# Editing a helical minibinder against a MoaD/ThiS family protein

The site on this MoaD/ThiS family protein from Verrucomicrobiales poses a mixed chemical problem. Its strands expose aromatic and methionine side chains, bordered by polar loops and charges of both signs. A binder has to cover the nonpolar surface while accommodating the polar groups around it. All structures and outcomes here are computed, not measured.

Target sequence: MPTIAFSKNIRTHVDVDRTAVAGKTVREALDSVLETQPKLGSYLLDDAGGVRKHVAIFINGESIRDREKLSDAVAESDEIFVMQALSGG

Starting binder, 71 residues: PVQEQVERLKELIREGNPAAAREALRLREYFMSVMRNYPDDEEIMDNVEEALQVLLEAQPFMDFAVEVANQ

In silico complex, binder last:
């Protein structure tokens, strides 16, 4: 199963640890986490369901391509990392 | 030595220097290895997070360089 982890900044606001997730796309992987931590949704996603501008998602260190639909493919051994850029710099 | 490379990448990005692409690719490779090998080390992961912030800013340079190289 792929794993998802969150940056220290996000974990300061929502208690979420690195975990294995289900799914074959970034969307599905995030939905898996949101089932147990729905508070993350307002933190990570905009009203249209895409990822907020100040949120970055990486698969094996490479930024995802589809920030709106989150359709990037996730393989079984992939490591997803979600982080929040510092607002205001 | 890694912190110095991150700071250099920051400077290259601020300058709009195309060398930022090459430096960013090297740092990405390194930090992927580090994340894979030391995922529970908080100090190491703090450094990884800082580096990923800079790599996010470098992404357009990396994308453009790949396009030019493939011409």

At the start, binder helix 3 lays L52 against target F58, F81 and M83, and L56 against target A56 and F58. Binder D46 forms a salt bridge with target K8, while E49 and Q53 hydrogen-bond to the target backbone. From helix 2, binder R28 and M32 meet the target loop around G61. Each round edits the current lead, initially this design.

## Round 1: R28->H

With R28->H in place, the binder is predicted to bind far worse. Arginine rests against target G61, whereas the histidine variant cannot be placed reliably on the target. Lost reach or charge may be responsible. The edit is dropped.

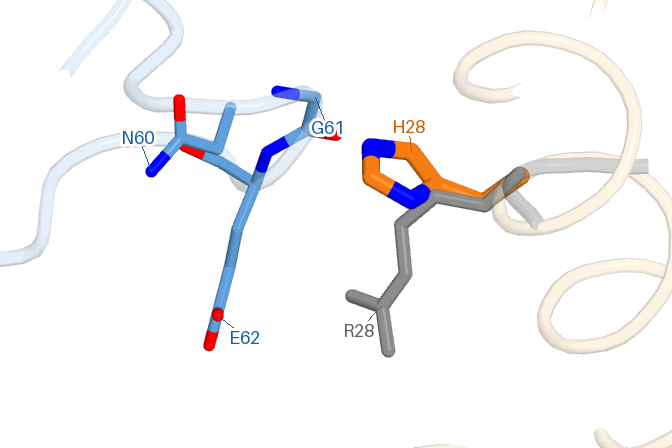
R28->H overlaid on the earlier pose near target N60, G61 and E62, with the old side chain gray, the new one orange and target residues blue. These views use one predicted model apiece and draw its polar contacts as dashes; some don't hold up in repeat predictions, and the text doesn't count them.

## Round 2: F31->Y

With F31->Y, the design ranks above the current lead in predicted binding. On helix 2, phenylalanine has no consistent target contact, but tyrosine lies against target N60 and G61. Binder R28 also gains a salt bridge to target E62. The hydroxyl plausibly makes the ring a better neighbor for this polar loop. The edit is kept.

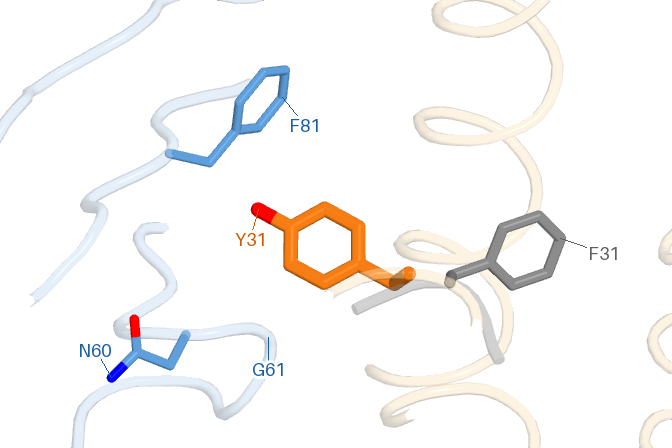
F31->Y with target N60, G61 and F81.

## Round 3: P1->D/V66->R

Introducing P1->D/V66->R raises predicted affinity. Binder position 1 makes no lasting contact before or after. On helix 3, R66 reaches the target where valine does not, pairing with target E62 while sitting near the like charge of target R65. Binder Q59 gains a hydrogen bond to the backbone of target S63. The contacts suggest a benefit from engaging this loop, but neither edit is tested alone. Both carry forward.

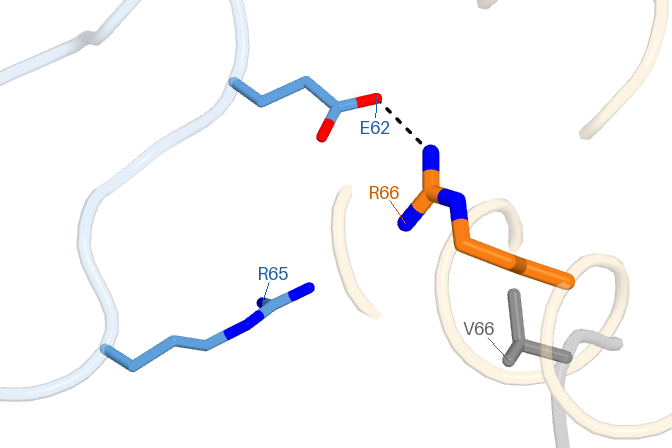
V66->R with target E62 and R65.

## Round 4: L56->G

Judged against the current lead, the L56->G variant's modelled hold is far looser. Leucine covers target A56 and F58; with glycine, no dependable binding arrangement emerges. Glycine removes the side chain and tends to destabilize helices, and either effect could matter. Leucine stays.

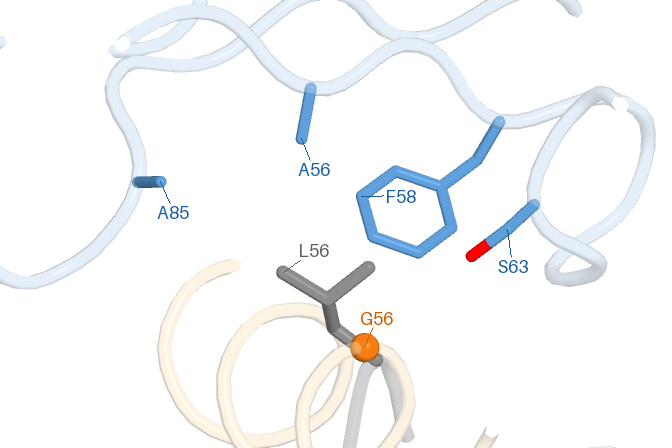
L56->G with target A56, F58, S63 and A85.

## Round 5: Y30->W

With Y30->W in place, the binder is predicted to bind far better. Neither ring at this helix 2 position touches the target consistently, so direct contacts do not explain the gain. Elsewhere, binder M35 settles onto target F81 and binder Q59 hydrogen-bonds to target E62, while binder R28 and L56 leave target G61 and A56, respectively. Tryptophan may adjust how the helices sit together. The edit joins the current lead.

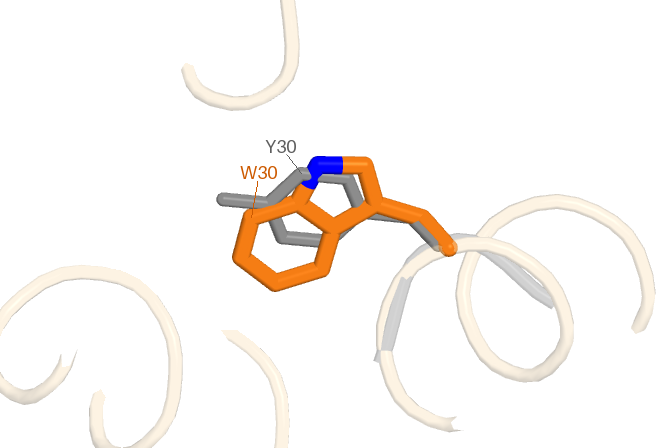
Y30->W, with no target residue close enough to draw.

## Round 6: D63->P

With D63->P, the design ranks far below the current lead in predicted binding. Aspartate forms a salt bridge with target R65, and proline offers no stable contact in return. Binder Q59 also loses its hydrogen bonds to target E62 and S63. Lacking a backbone NH, proline probably distorts helix 3 as well as removing the charge. The edit is discarded.

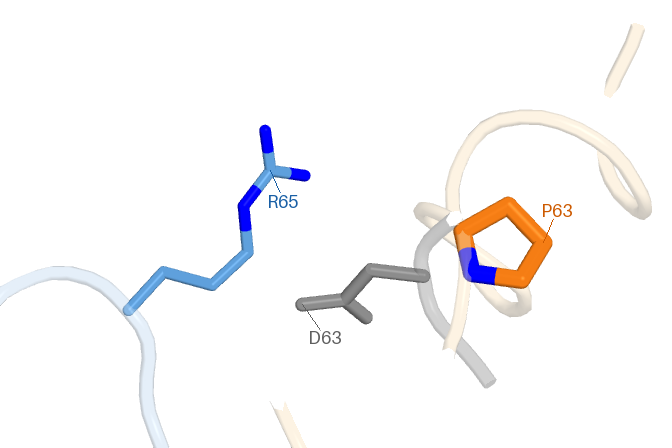
D63->P with target R65.

## Round 7: E49->Y

Introducing E49->Y lowers predicted affinity. Tyrosine keeps glutamate's contacts with target S7 and F81 and its hydrogen bond to the K8 backbone, and adds packing against K8. However, binder P39 leaves target R18, binder E42 loses its salt bridge to target R11, and binder Q53 loses its bond to the target L86 backbone. The bulky ring may shift its neighbors out of position. Glutamate stays.

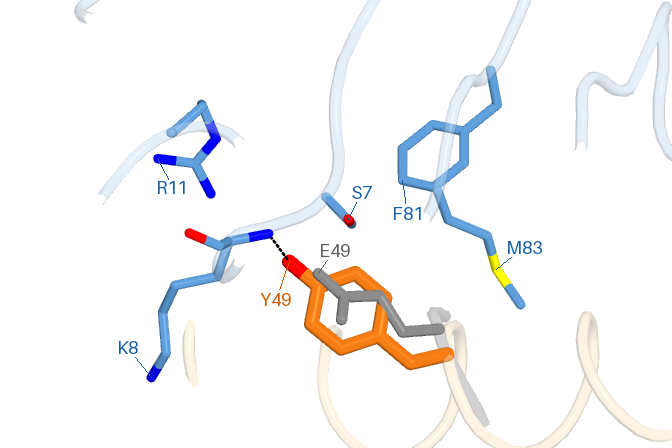
E49->Y with target S7, K8, R11, F81 and M83.

## Round 8: L52->K

Against the current lead, the L52->K variant's computed hold is far looser. Leucine sits among target F58, F81 and M83, and the lysine variant yields no trustworthy complex. The likely cost is burying a charge in the nonpolar center of the site without a partner. The edit is dropped.

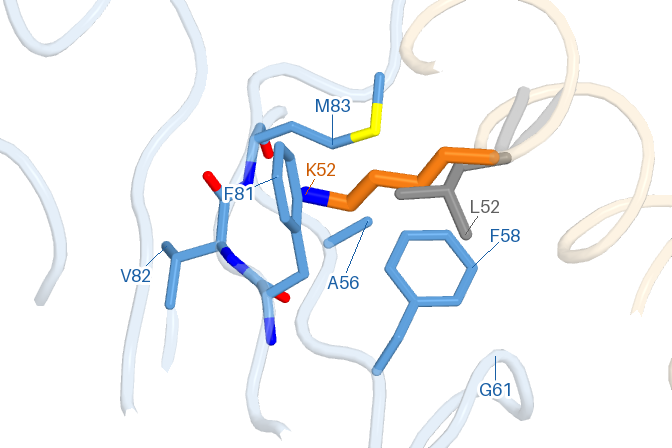
L52->K overlaid on the earlier pose, with target residues including F58, F81 and M83.

## Round 9: L52->F

With L52->F in place, the binder is expected to bind far worse. Phenylalanine retains leucine's three partners and also reaches target G61. Helix 2 contacts rearrange: binder R28 and M32 gain target G61, but R28 loses its hydrogen bond to the target N60 backbone, and binder Y31 leaves N60. The ring seems too large or rigid for this space, despite being nonpolar. Leucine stays.

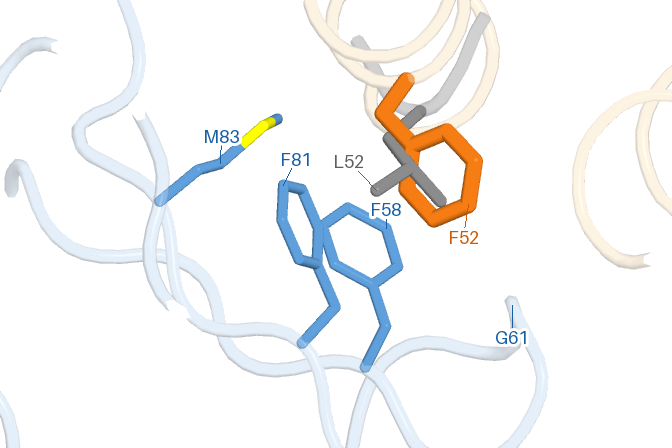
L52->F with target F58, G61, F81 and M83.

## Round 10: M35->W

With M35->W, predicted binding falls far below that of the current lead. Methionine on helix 2 touches only target F81. Tryptophan spreads across target A5, R18, E79 and F81 and hydrogen-bonds to E79, but binder R28 loses its salt bridge to target E62. Accommodating the indole may cost more than its wider contact returns. The edit is not kept.

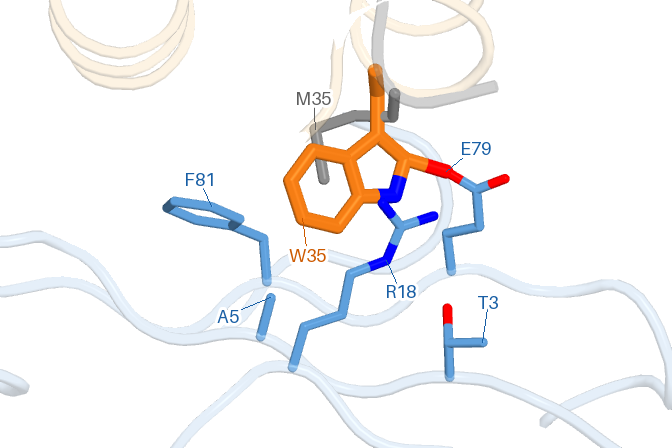
M35->W with target T3, A5, R18, E79 and F81.

## Round 11: R28->H

Introducing R28->H into the current lead lowers predicted affinity. Here arginine bonds to the backbone of target N60 and forms a salt bridge with target E62. Histidine keeps the backbone bond and touches target G61, but gives up E62. Binder Y31 also leaves target N60, and binder Q59 loses both loop hydrogen bonds. As in round 1, a shorter, mostly neutral side chain appears a poor substitute. Arginine stays.

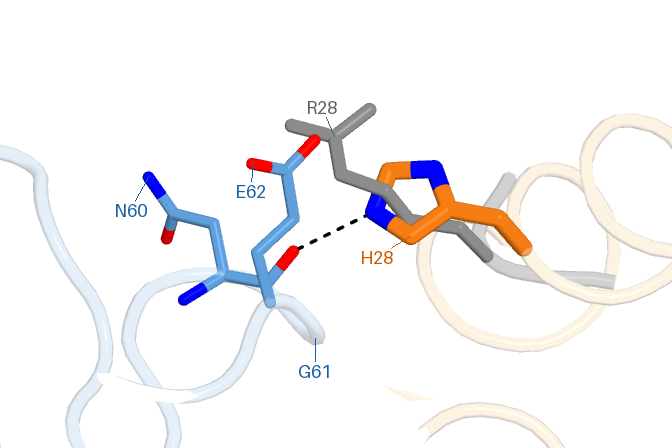
R28->H with target N60, G61 and E62.

## Round 12: L55->R

Compared with the current lead, the L55->R variant's modelled hold is far looser. Leucine on helix 3 only grazes target G61, whereas arginine forms a salt bridge with target E62. Binder Q59 loses its bonds to target E62 and S63, and binder Y31 trades packing on target N60 for a bond to the G61 backbone. The new pair may disrupt a better existing network. The edit is dropped.

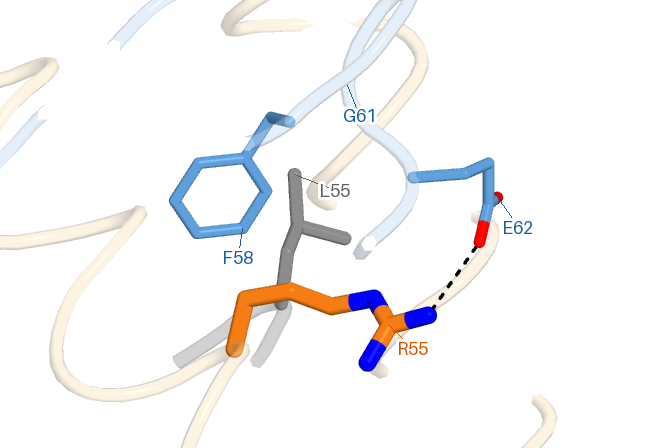
L55->R with target F58, G61 and E62.

## Round 13: L55->K

With L55->K in place, the binder is predicted to bind far worse. Lysine extends leucine's faint contact with target G61 to E62 and S63, without a salt bridge. Binder Y31, E42 and Q59 lose interactions with target N60, R11 and E62, respectively. Together with round 12, this suggests that a long cation here unsettles packing that leucine supports. The current lead is unchanged.

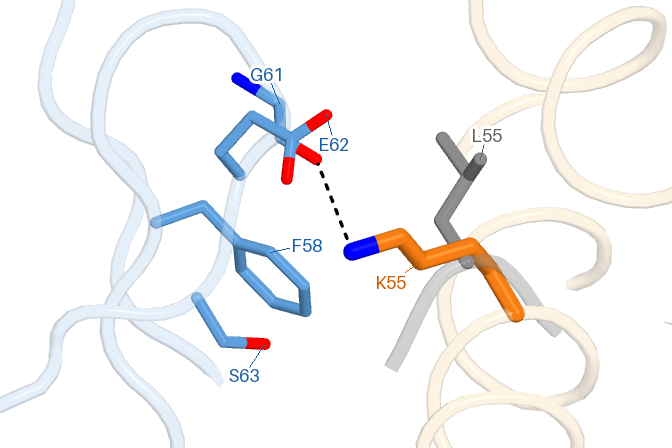
L55->K with target F58, G61, E62 and S63.

## Round 14: Y31->F

With Y31->F, the design ranks below the current lead in predicted binding. Phenylalanine still meets target N60 and G61 and adds target E79 and F81, while binder R28 shifts its packing from target E62 to G61. This reversal agrees with round 2: the hydroxyl seems useful, perhaps by orienting the ring toward the polar loop. Tyrosine stays.

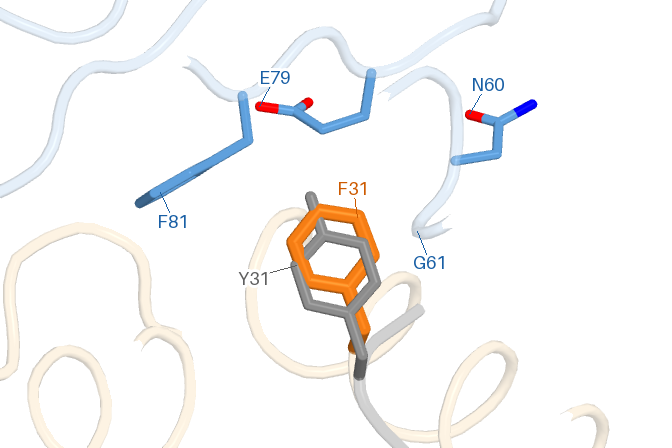
Y31->F with target N60, G61, E79 and F81.

## Round 15: V48->W

Introducing V48->W sharply lowers predicted affinity. Valine on helix 3 rests on target F81, but tryptophan finds no lasting target contact. Binder M35 also leaves F81 and binder Y31 leaves target N60, although binder D40 gains a salt bridge to target R18. The indole probably cannot fit where valine does and displaces helix 2. The edit is discarded.

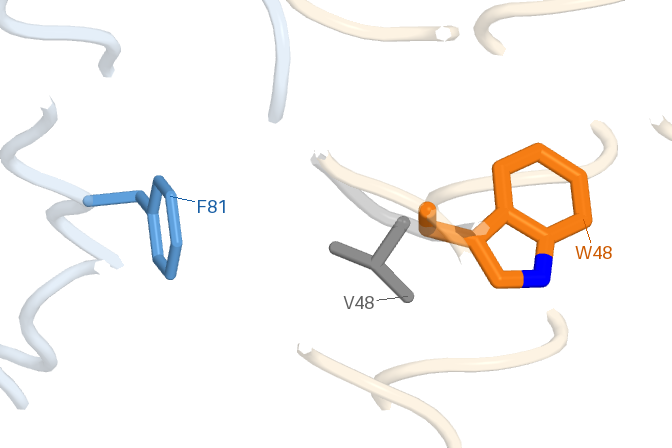
V48->W with target F81.

## Round 16: L56->K

Judged against the current lead, the L56->K variant's predicted hold is about the same. Lysine preserves leucine's contact with target F58 and adds target A56 and A85. Its methylene chain plausibly supplies the packing that glycine cannot, while its charged tip may stay in water. With no clear gain, leucine is retained.

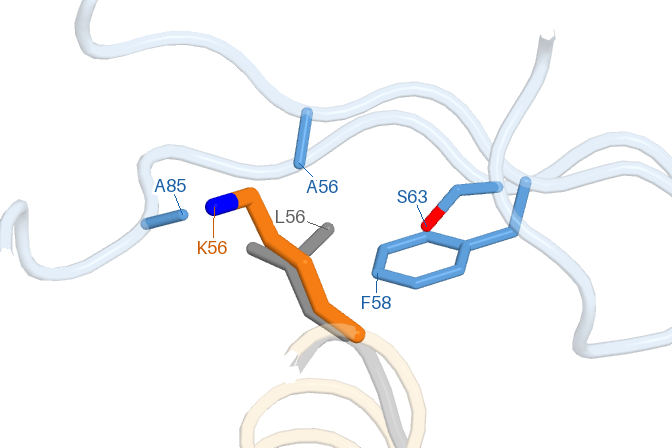
L56->K with target A56, F58, S63 and A85.

## Round 17: L56->M/Q59->N

With L56->M/Q59->N in place, the binder is expected to bind far worse. Methionine meets target F58 as leucine does. Asparagine hydrogen-bonds to target S63 but lacks glutamine's bonds to target E62 and the S63 backbone. Binder Q53 also loses packing against target L86. The shorter amide is a plausible cause, though the two edits cannot be separated. Neither is kept.

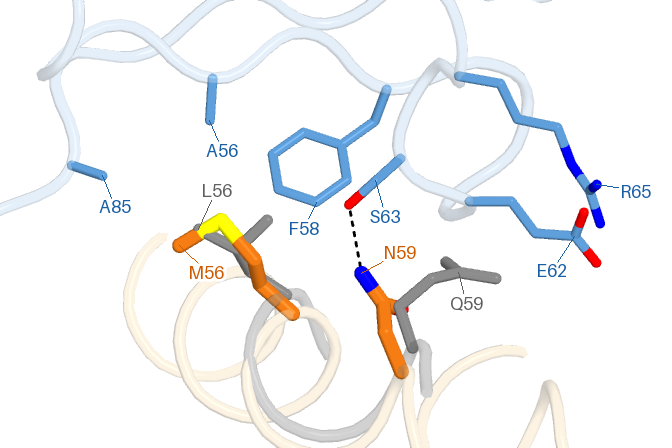
L56->M/Q59->N with target residues including F58, E62 and S63.

## The final design

The best design is the lead from round 5, carrying P1->D/Y30->W/F31->Y/V66->R. Its complex is modelled with confidence, and it is predicted to bind far better than the start.

Final sequence: DVQEQVERLKELIREGNPAAAREALRLREWYMSVMRNYPDDEEIMDNVEEALQVLLEAQPFMDFAREVANQ

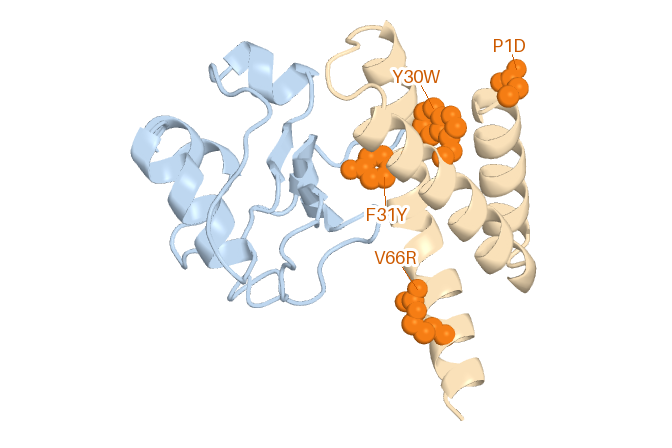
The whole final complex, with the target pale blue, the binder pale orange and side chains that differ from the start as orange spheres.

## What this target wants from a binder

The predictions favor moderately sized nonpolar side chains over target F58, F81 and M83: binder L52 at the center, with V48 and M35 on F81. Binder position 56 accepts leucine or lysine, apparently needing a chain long enough to reach target F58.

Along the target loop from N60 to R65, they favor binder R28, Y31, Q59 and D63, which supply a long cation, a polar ring, a long amide and an acid. Binder R66 joins this network, though it is tested only alongside D1. Across the site, binder E42 and D46 pair with target R11 and K8, and binder E49 bonds to the K8 backbone. Tryptophan at binder position 30 is strongly favored despite lacking direct contact.

The predictions disfavor large rings at binder positions 35, 48, 49 and 52, positive charge at 52 and 55, histidine at 28, glycine at 56 and proline at 63. Extra contacts at one position are a poor trade when they disturb the existing fit against the target's polar rim.